The target is a bacterial 3-oxoacyl-ACP reductase, shown here as: MTDTDQIAALAKRLAAKRFDLLFVNAGVKNDDRDTTADVSTDEFNRVMVTNALSPMRVIESLKNLVQPTGTIAVMSSGQGSIANNDNGNYDVYRGSKAALNMFMRSFAARHRDDGRCLLIMAPGWVRTDMGGPQAHLTIEESIPNLVKTVSAQAGKAGLQYLDYLGRTVPW

The starting minibinder is: EEEEFEEEDYGDDYDENDKTLSAQIYRELKKELKKEIKTNPKLKSIPNIHIVPKDGLIGSFTVTRKKKKKQ

Predicted structure:
Amino acid sequence: MTDTDQIAALAKRLAAKRFDLLFVNAGVKNDDRDTTADVSTDEFNRVMVTNALSPMRVIESLKNLVQPTGTIAVMSSGQGSIANNDNGNYDVYRGSKAALNMFMRSFAARHRDDGRCLLIMAPGWVRTDMGGPQAHLTIEESIPNLVKTVSAQAGKAGLQYLDYLGRTVPW
Amino acid sequence: EEEEFEEEDYGDDYDENDKTLSAQIYRELKKELKKEIKTNPKLKSIPNIHIVPKDGLIGSFTVTRKKKKKQ
């Protein structure tokens, strides 16, 4: 079953429901050491499709189930900020999240007469499967705050790029 | 006075023993979103859509506030 088939089946199963919040979370990281010089075309496509295209397909398929004053939020990353990219690591991952951010910006422009709250969320630093106490603490600190931040934006029409504490992330 | 909530899961969940970062984030999101809808009266349902890069289905769930009993 393809990505588009799975999303269509989900939309059909949800068709009788209406939402105050649609929260789309997607993310895979390729090898941390893969640069644009080293990444295979297949891995590049997999990361871009999973992190950028597929979340937008979900949003496009489900948007009419979200109440007119509801919220559509997508999990992105602070690493998707072009302005804040001083380190240059995680080439494909950073690129995929920047692409997601641009796709959300294009979506917001196509729907500017819509009263929905649109959120691009940066959850903070969450590094590795086997990360130290800082990485583990970041998940348990990040997600509760991120959910509260998302809820706090309800009713604010327009697109925002926010971290888990509600601070504006530079594009 | 007390509100009832209907929870429904759609698609595949992560294996309970999966310790990857993606699984940890999904579980924490699911927990906190369910908690938020139950404590915030402005929210009626929240799907959490988690897209997996494999052939598995996007994991999702809803929590829906049921209407109060007629008086």

Every structure and every effect on binding described here is a computer prediction, not a measurement.

What do the replacements E28Q and N48L do to the starting binder? Computed binding goes up. On the binder's helix, Q28 still lies against the target's I139 and I143 but no longer holds a negative charge near its E140. On the binder's second strand, N48 only grazed the target's F23, whereas the nonpolar L48 packs against it. Either change could help, and both are carried forward in the template, the best design so far.

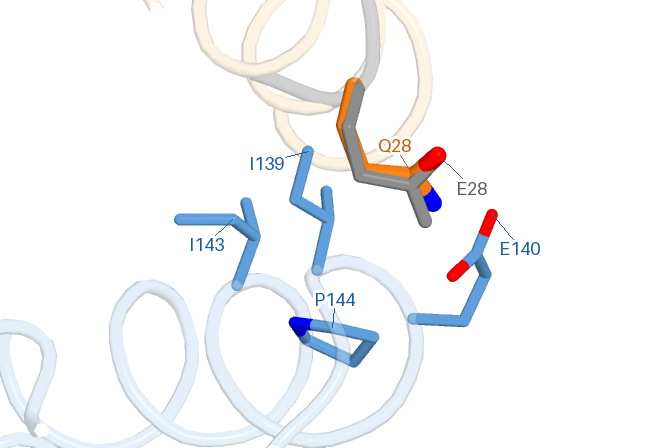
E28Q beside the target's I139, E140 and I143, with the old side chain gray, the new one orange and target residues blue. Throughout, dashed lines are the polar contacts of just the one model drawn; the discussion ignores those that don't recur across predictions.

How does the template respond to E8I, L29Y and I58T? Computed binding goes down sharply. I8 cannot form the old salt bridge to the target's K17. The bulkier Y29 trades target residues N25 and M75 for L146 and V147, while T58 gives up the packing around the target's D3, Q6 and I7. The damage may be shared.

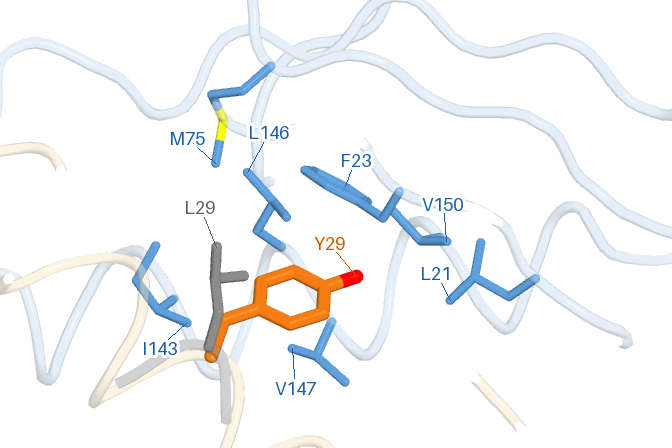
L29Y among the target's F23, M75, I143, L146 and V147.

What about L48R with I58L? This mutant's computed binding goes far down. The charged R48 merely brushes the target's F23, and L58 loses steady contact altogether, including the backbone hydrogen bond to the target's Q6. Leucine is as nonpolar as isoleucine, so shape may matter at 58.

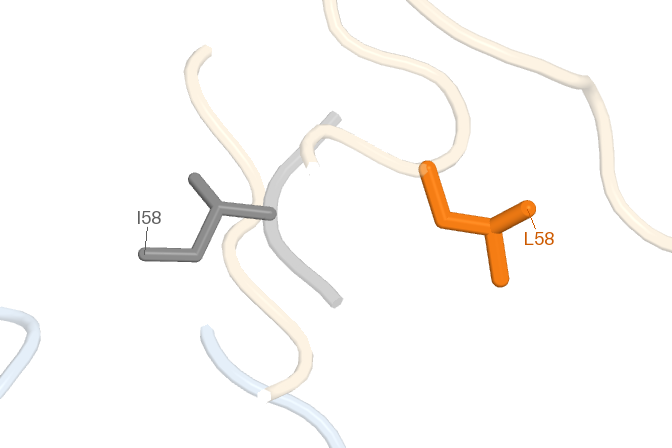
I58L, with no target residue near enough to draw.

What happens with Q28E and I51V? Computed binding holds about level. E28 restores the like charge near the target's E140. The smaller V51 keeps its backbone bond to the target's N25 and touches T50 in place of P55. Unless these effects cancel, the earlier gain probably owed more to L48 than to Q28.

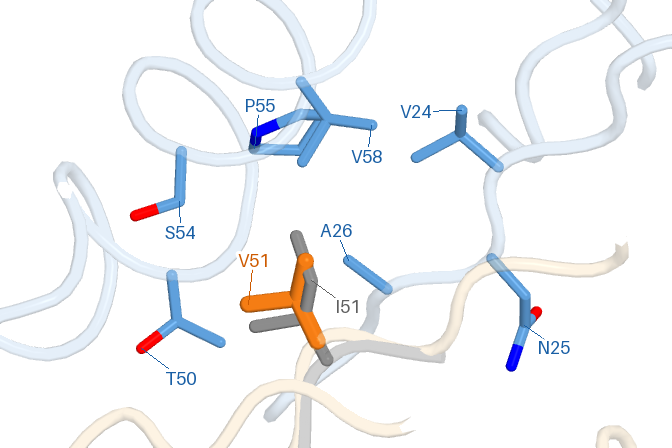
I51V near the target's N25, A26, T50, S54 and P55.

How do L29N, L48Y and I49W fare together? Computed binding goes down steeply, and no reliable bound arrangement emerges. In the template, L29 and L48 rest on the target's F23, and I49 sits among its L10, V24, V58 and L62. Tryptophan may be too large there, but there are no trustworthy new contacts to check.

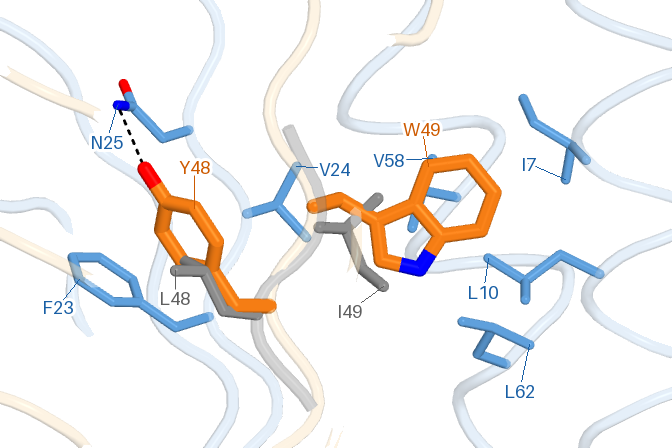
I49W and L48Y around the target's L10, F23, V24 and V58.

What if the helix takes Q28F, L29Y and E32W? Down goes computed binding, by a wide margin, and the binder's placement is again uncertain. All the original side chains lean on the target's I143, so crowding that spot with aromatic rings is a plausible cause.

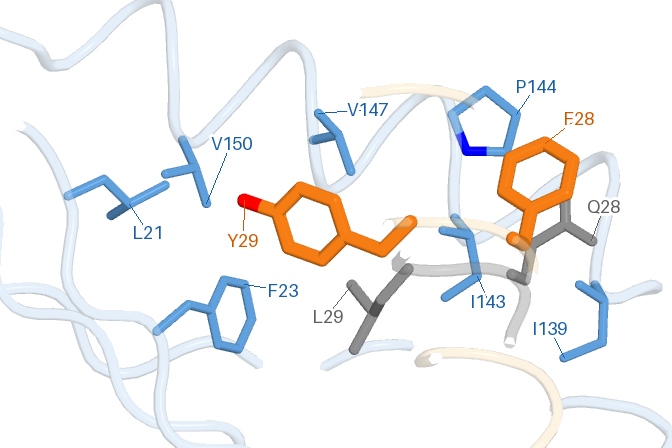
L29Y and Q28F near the target's F23, I139, I143 and V147.

What follows from E8D, L48E and I49L? Computed binding goes down a long way. D8 preserves the salt bridge to the target's K17, which casts suspicion on the other replacements. E48 hardly reaches the target's F23, and L49 loses its nonpolar packing and its backbone bond to the target's N25.

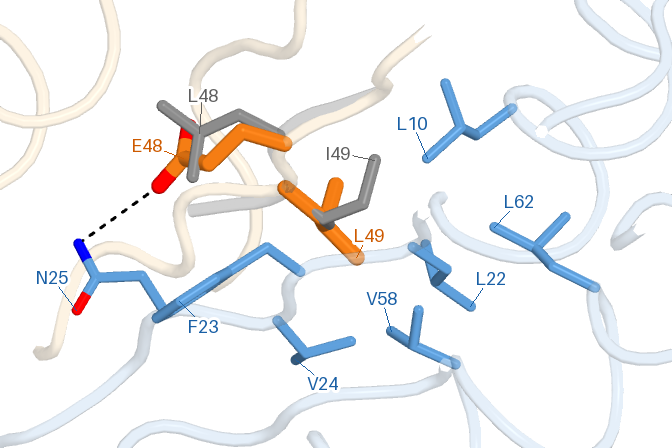
I49L and L48E beside the target's F23, V24, N25 and V58.

How does the mutant with I25M and I49V compare? Computed binding is essentially unchanged, so the template stays. M25 moves from the target's I139 to its P123, V126 and I143. V49 touches less but keeps its backbone bonds to the target's F23 and N25. Valine, like isoleucine, branches close to the backbone and favors strands, which may explain the tolerance.

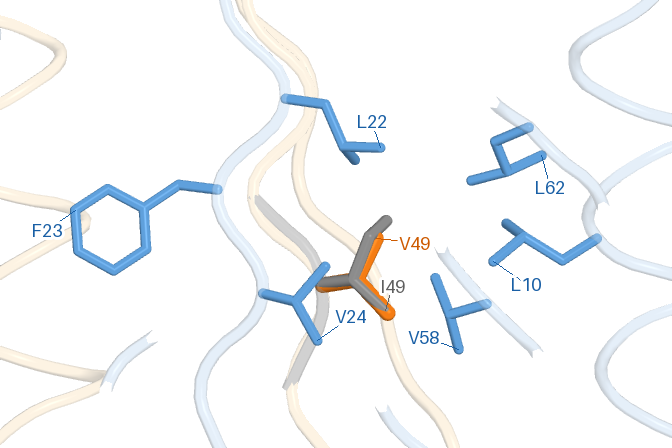
I49V facing the target's L10, V24, V58 and L62.

What is the effect of Q24A and L48R? The mutant sends computed binding far down. A24 is too short to rest properly on the target's I139, and R48 again makes little contact with its F23. Charge at 48 keeps accompanying large losses, though never as the only replacement.

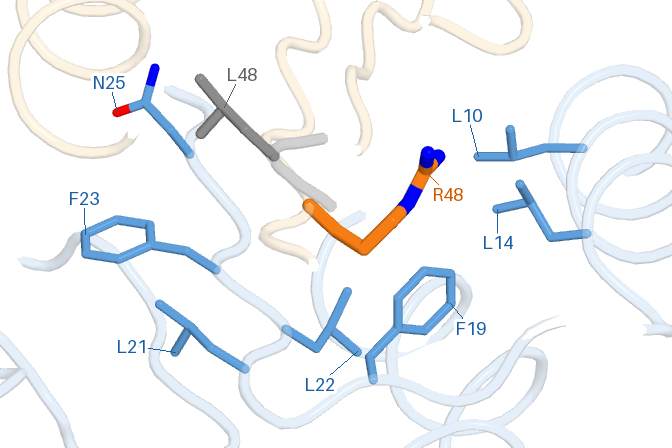
L48R near the target's L21, F23 and N25.

What do L21E, P47L and S60Y bring? Computed binding goes up greatly. E21 exchanges packing on the target's I139 for a salt bridge to its K29. L47 adds the target's L14 to the F19 and L22 that proline touched. Unlike proline, it also has a backbone NH, and it gains a backbone bond to the target's L21. Y60 covers the target's L10, R13 and L14, which serine scarcely reached. The credit cannot be divided, and the whole mutant becomes the template.

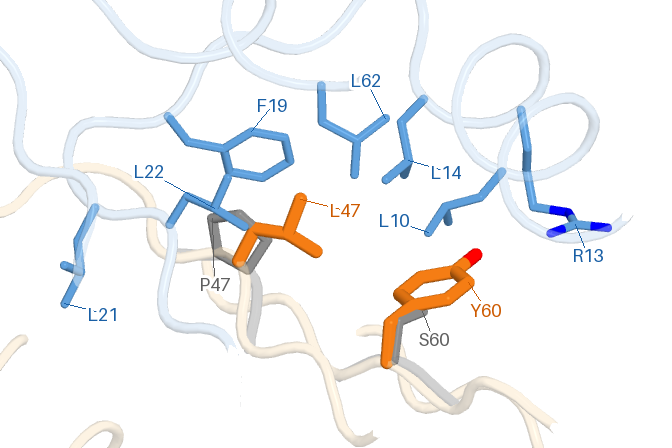
P47L and S60Y around the target's L10, R13, L14, F19 and L22.

What about Y10V and E32Q on this template? Computed binding hardly moves. Y10 was only skimming the target's R13, so valine has little to lose. Q32 lies on the target's I143, P144 and V147 just as glutamate did, suggesting that the charge is dispensable.

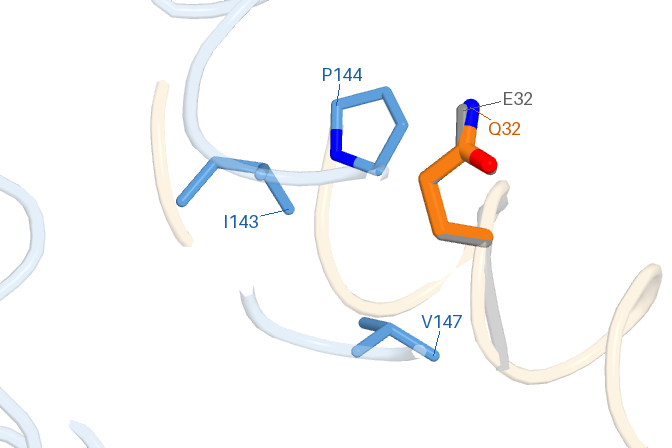
E32Q against the target's I143, P144 and V147.

Where do L47D and Y60V lead? Computed binding goes down heavily, and the binder shifts on the target. D47 finds a salt bridge to the target's K17 but loses leucine's packing and backbone bonds. V60 touches the target's V58 instead of L10, R13 and L14. The new charge pair seems a poor exchange for covering that largely nonpolar patch.

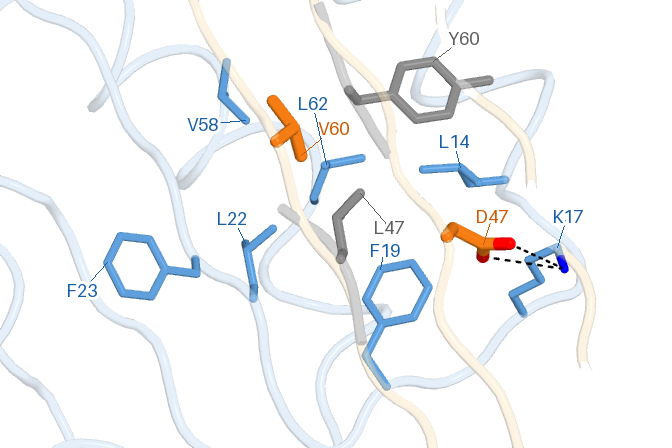
L47D and Y60V near the target's L14, K17, F19 and V58.

How do L29Q and K44S turn out? Computed binding stays about where it was. Q29 gives up the target's F23 and M75 but keeps I143 and hydrogen-bonds to N25, which may compensate. S44 retains the bond to the target's D20, since it comes from the backbone. The binder's E21 also loses its salt bridge, with no evident net cost.

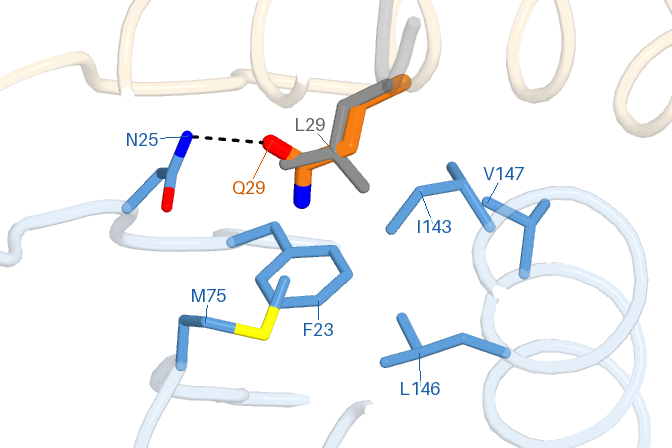
L29Q among the target's F23, N25, M75 and I143.

What comes of E8V and S45Y? Computed binding goes down. V8 loses the salt bridge to the target's K17. Y45 keeps serine's backbone bonds and its contact with the target's F19, but not the hydrogen bond to the backbone of R18. Either lost polar link could be responsible.

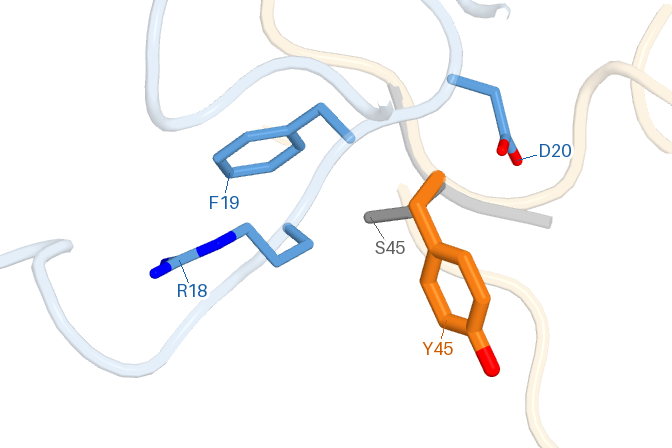
S45Y beside the target's R18, F19 and D20.

And K44R, S45E and I46V? There is no real change in computed binding. R44 still bonds through its backbone to the target's D20, and V46 still rests on the target's L21. E45 keeps the bond to the target's R18 backbone and pairs with K17 as the binder's E8 lets go, so one acid may stand in for the other.

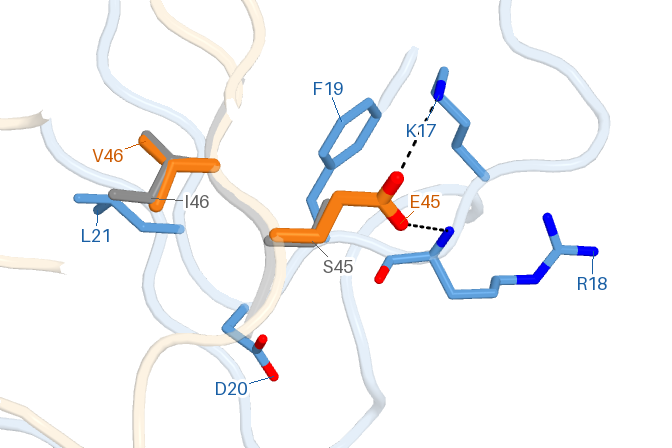
S45E and I46V along the target's K17, R18, F19, D20 and L21.

What results from E32A, I46R and L47S? Computed binding goes down markedly. A32 keeps the target's V147 but loses I143 and P144. R46 stays on the target's L21 and adds a hydrogen bond to its S151. S47 retains its backbone bonds yet loses the target's L14 and L22, so reduced nonpolar packing at 32 and 47 is a likely cause.

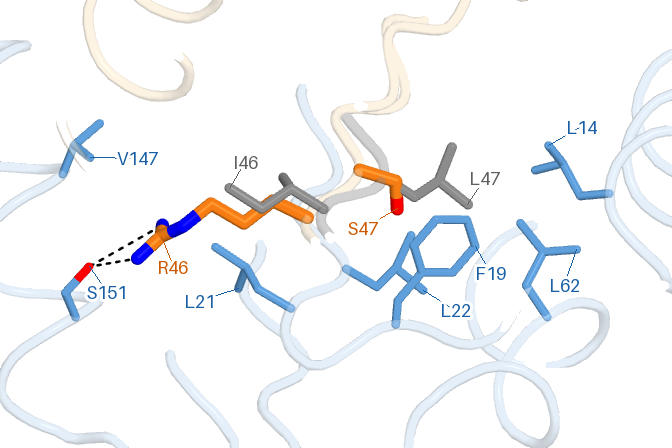
L47S and I46R near the target's L14, F19, L21, L22 and S151.

The best design overall carries L21E, E28Q, P47L, N48L and S60Y, and its computed binding is far above that of the start: EEEEFEEEDYGDDYDENDKTESAQIYRQLKKELKKEIKTNPKLKSILLIHIVPKDGLIGYFTVTRKKKKKQ

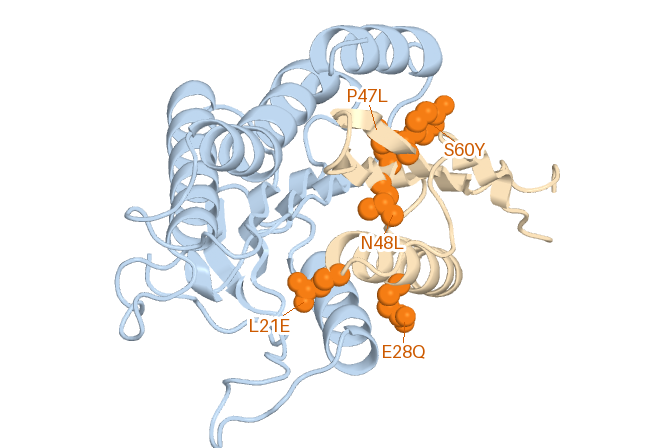
The final complex, with the target pale blue, the binder pale orange and the changed side chains as orange spheres.

What does this target want from a binder? The predictions favor a strand, binder positions 45 to 51, that pairs through its backbone with the target's D20 to N25 and carries nonpolar side chains: leucine at 47 and 48, and isoleucine or valine at 46, 49 and 51. Nearby, they favor tyrosine at 60 over the target's L10, R13 and L14, isoleucine at 58, and an acid at 8 or 45 to meet the target's K17. The helix is best served by medium-length side chains along the target's I139, I143 and V147, with glutamate or glutamine at 28 and 32 and leucine or glutamine at 29.

The predictions disfavor charge at 47 or 48, leucine or tryptophan at 49, aromatic crowding on the helix, and short side chains at 24, 32, 47 or 60. Every mutant combines replacements, so each of these preferences remains an inference.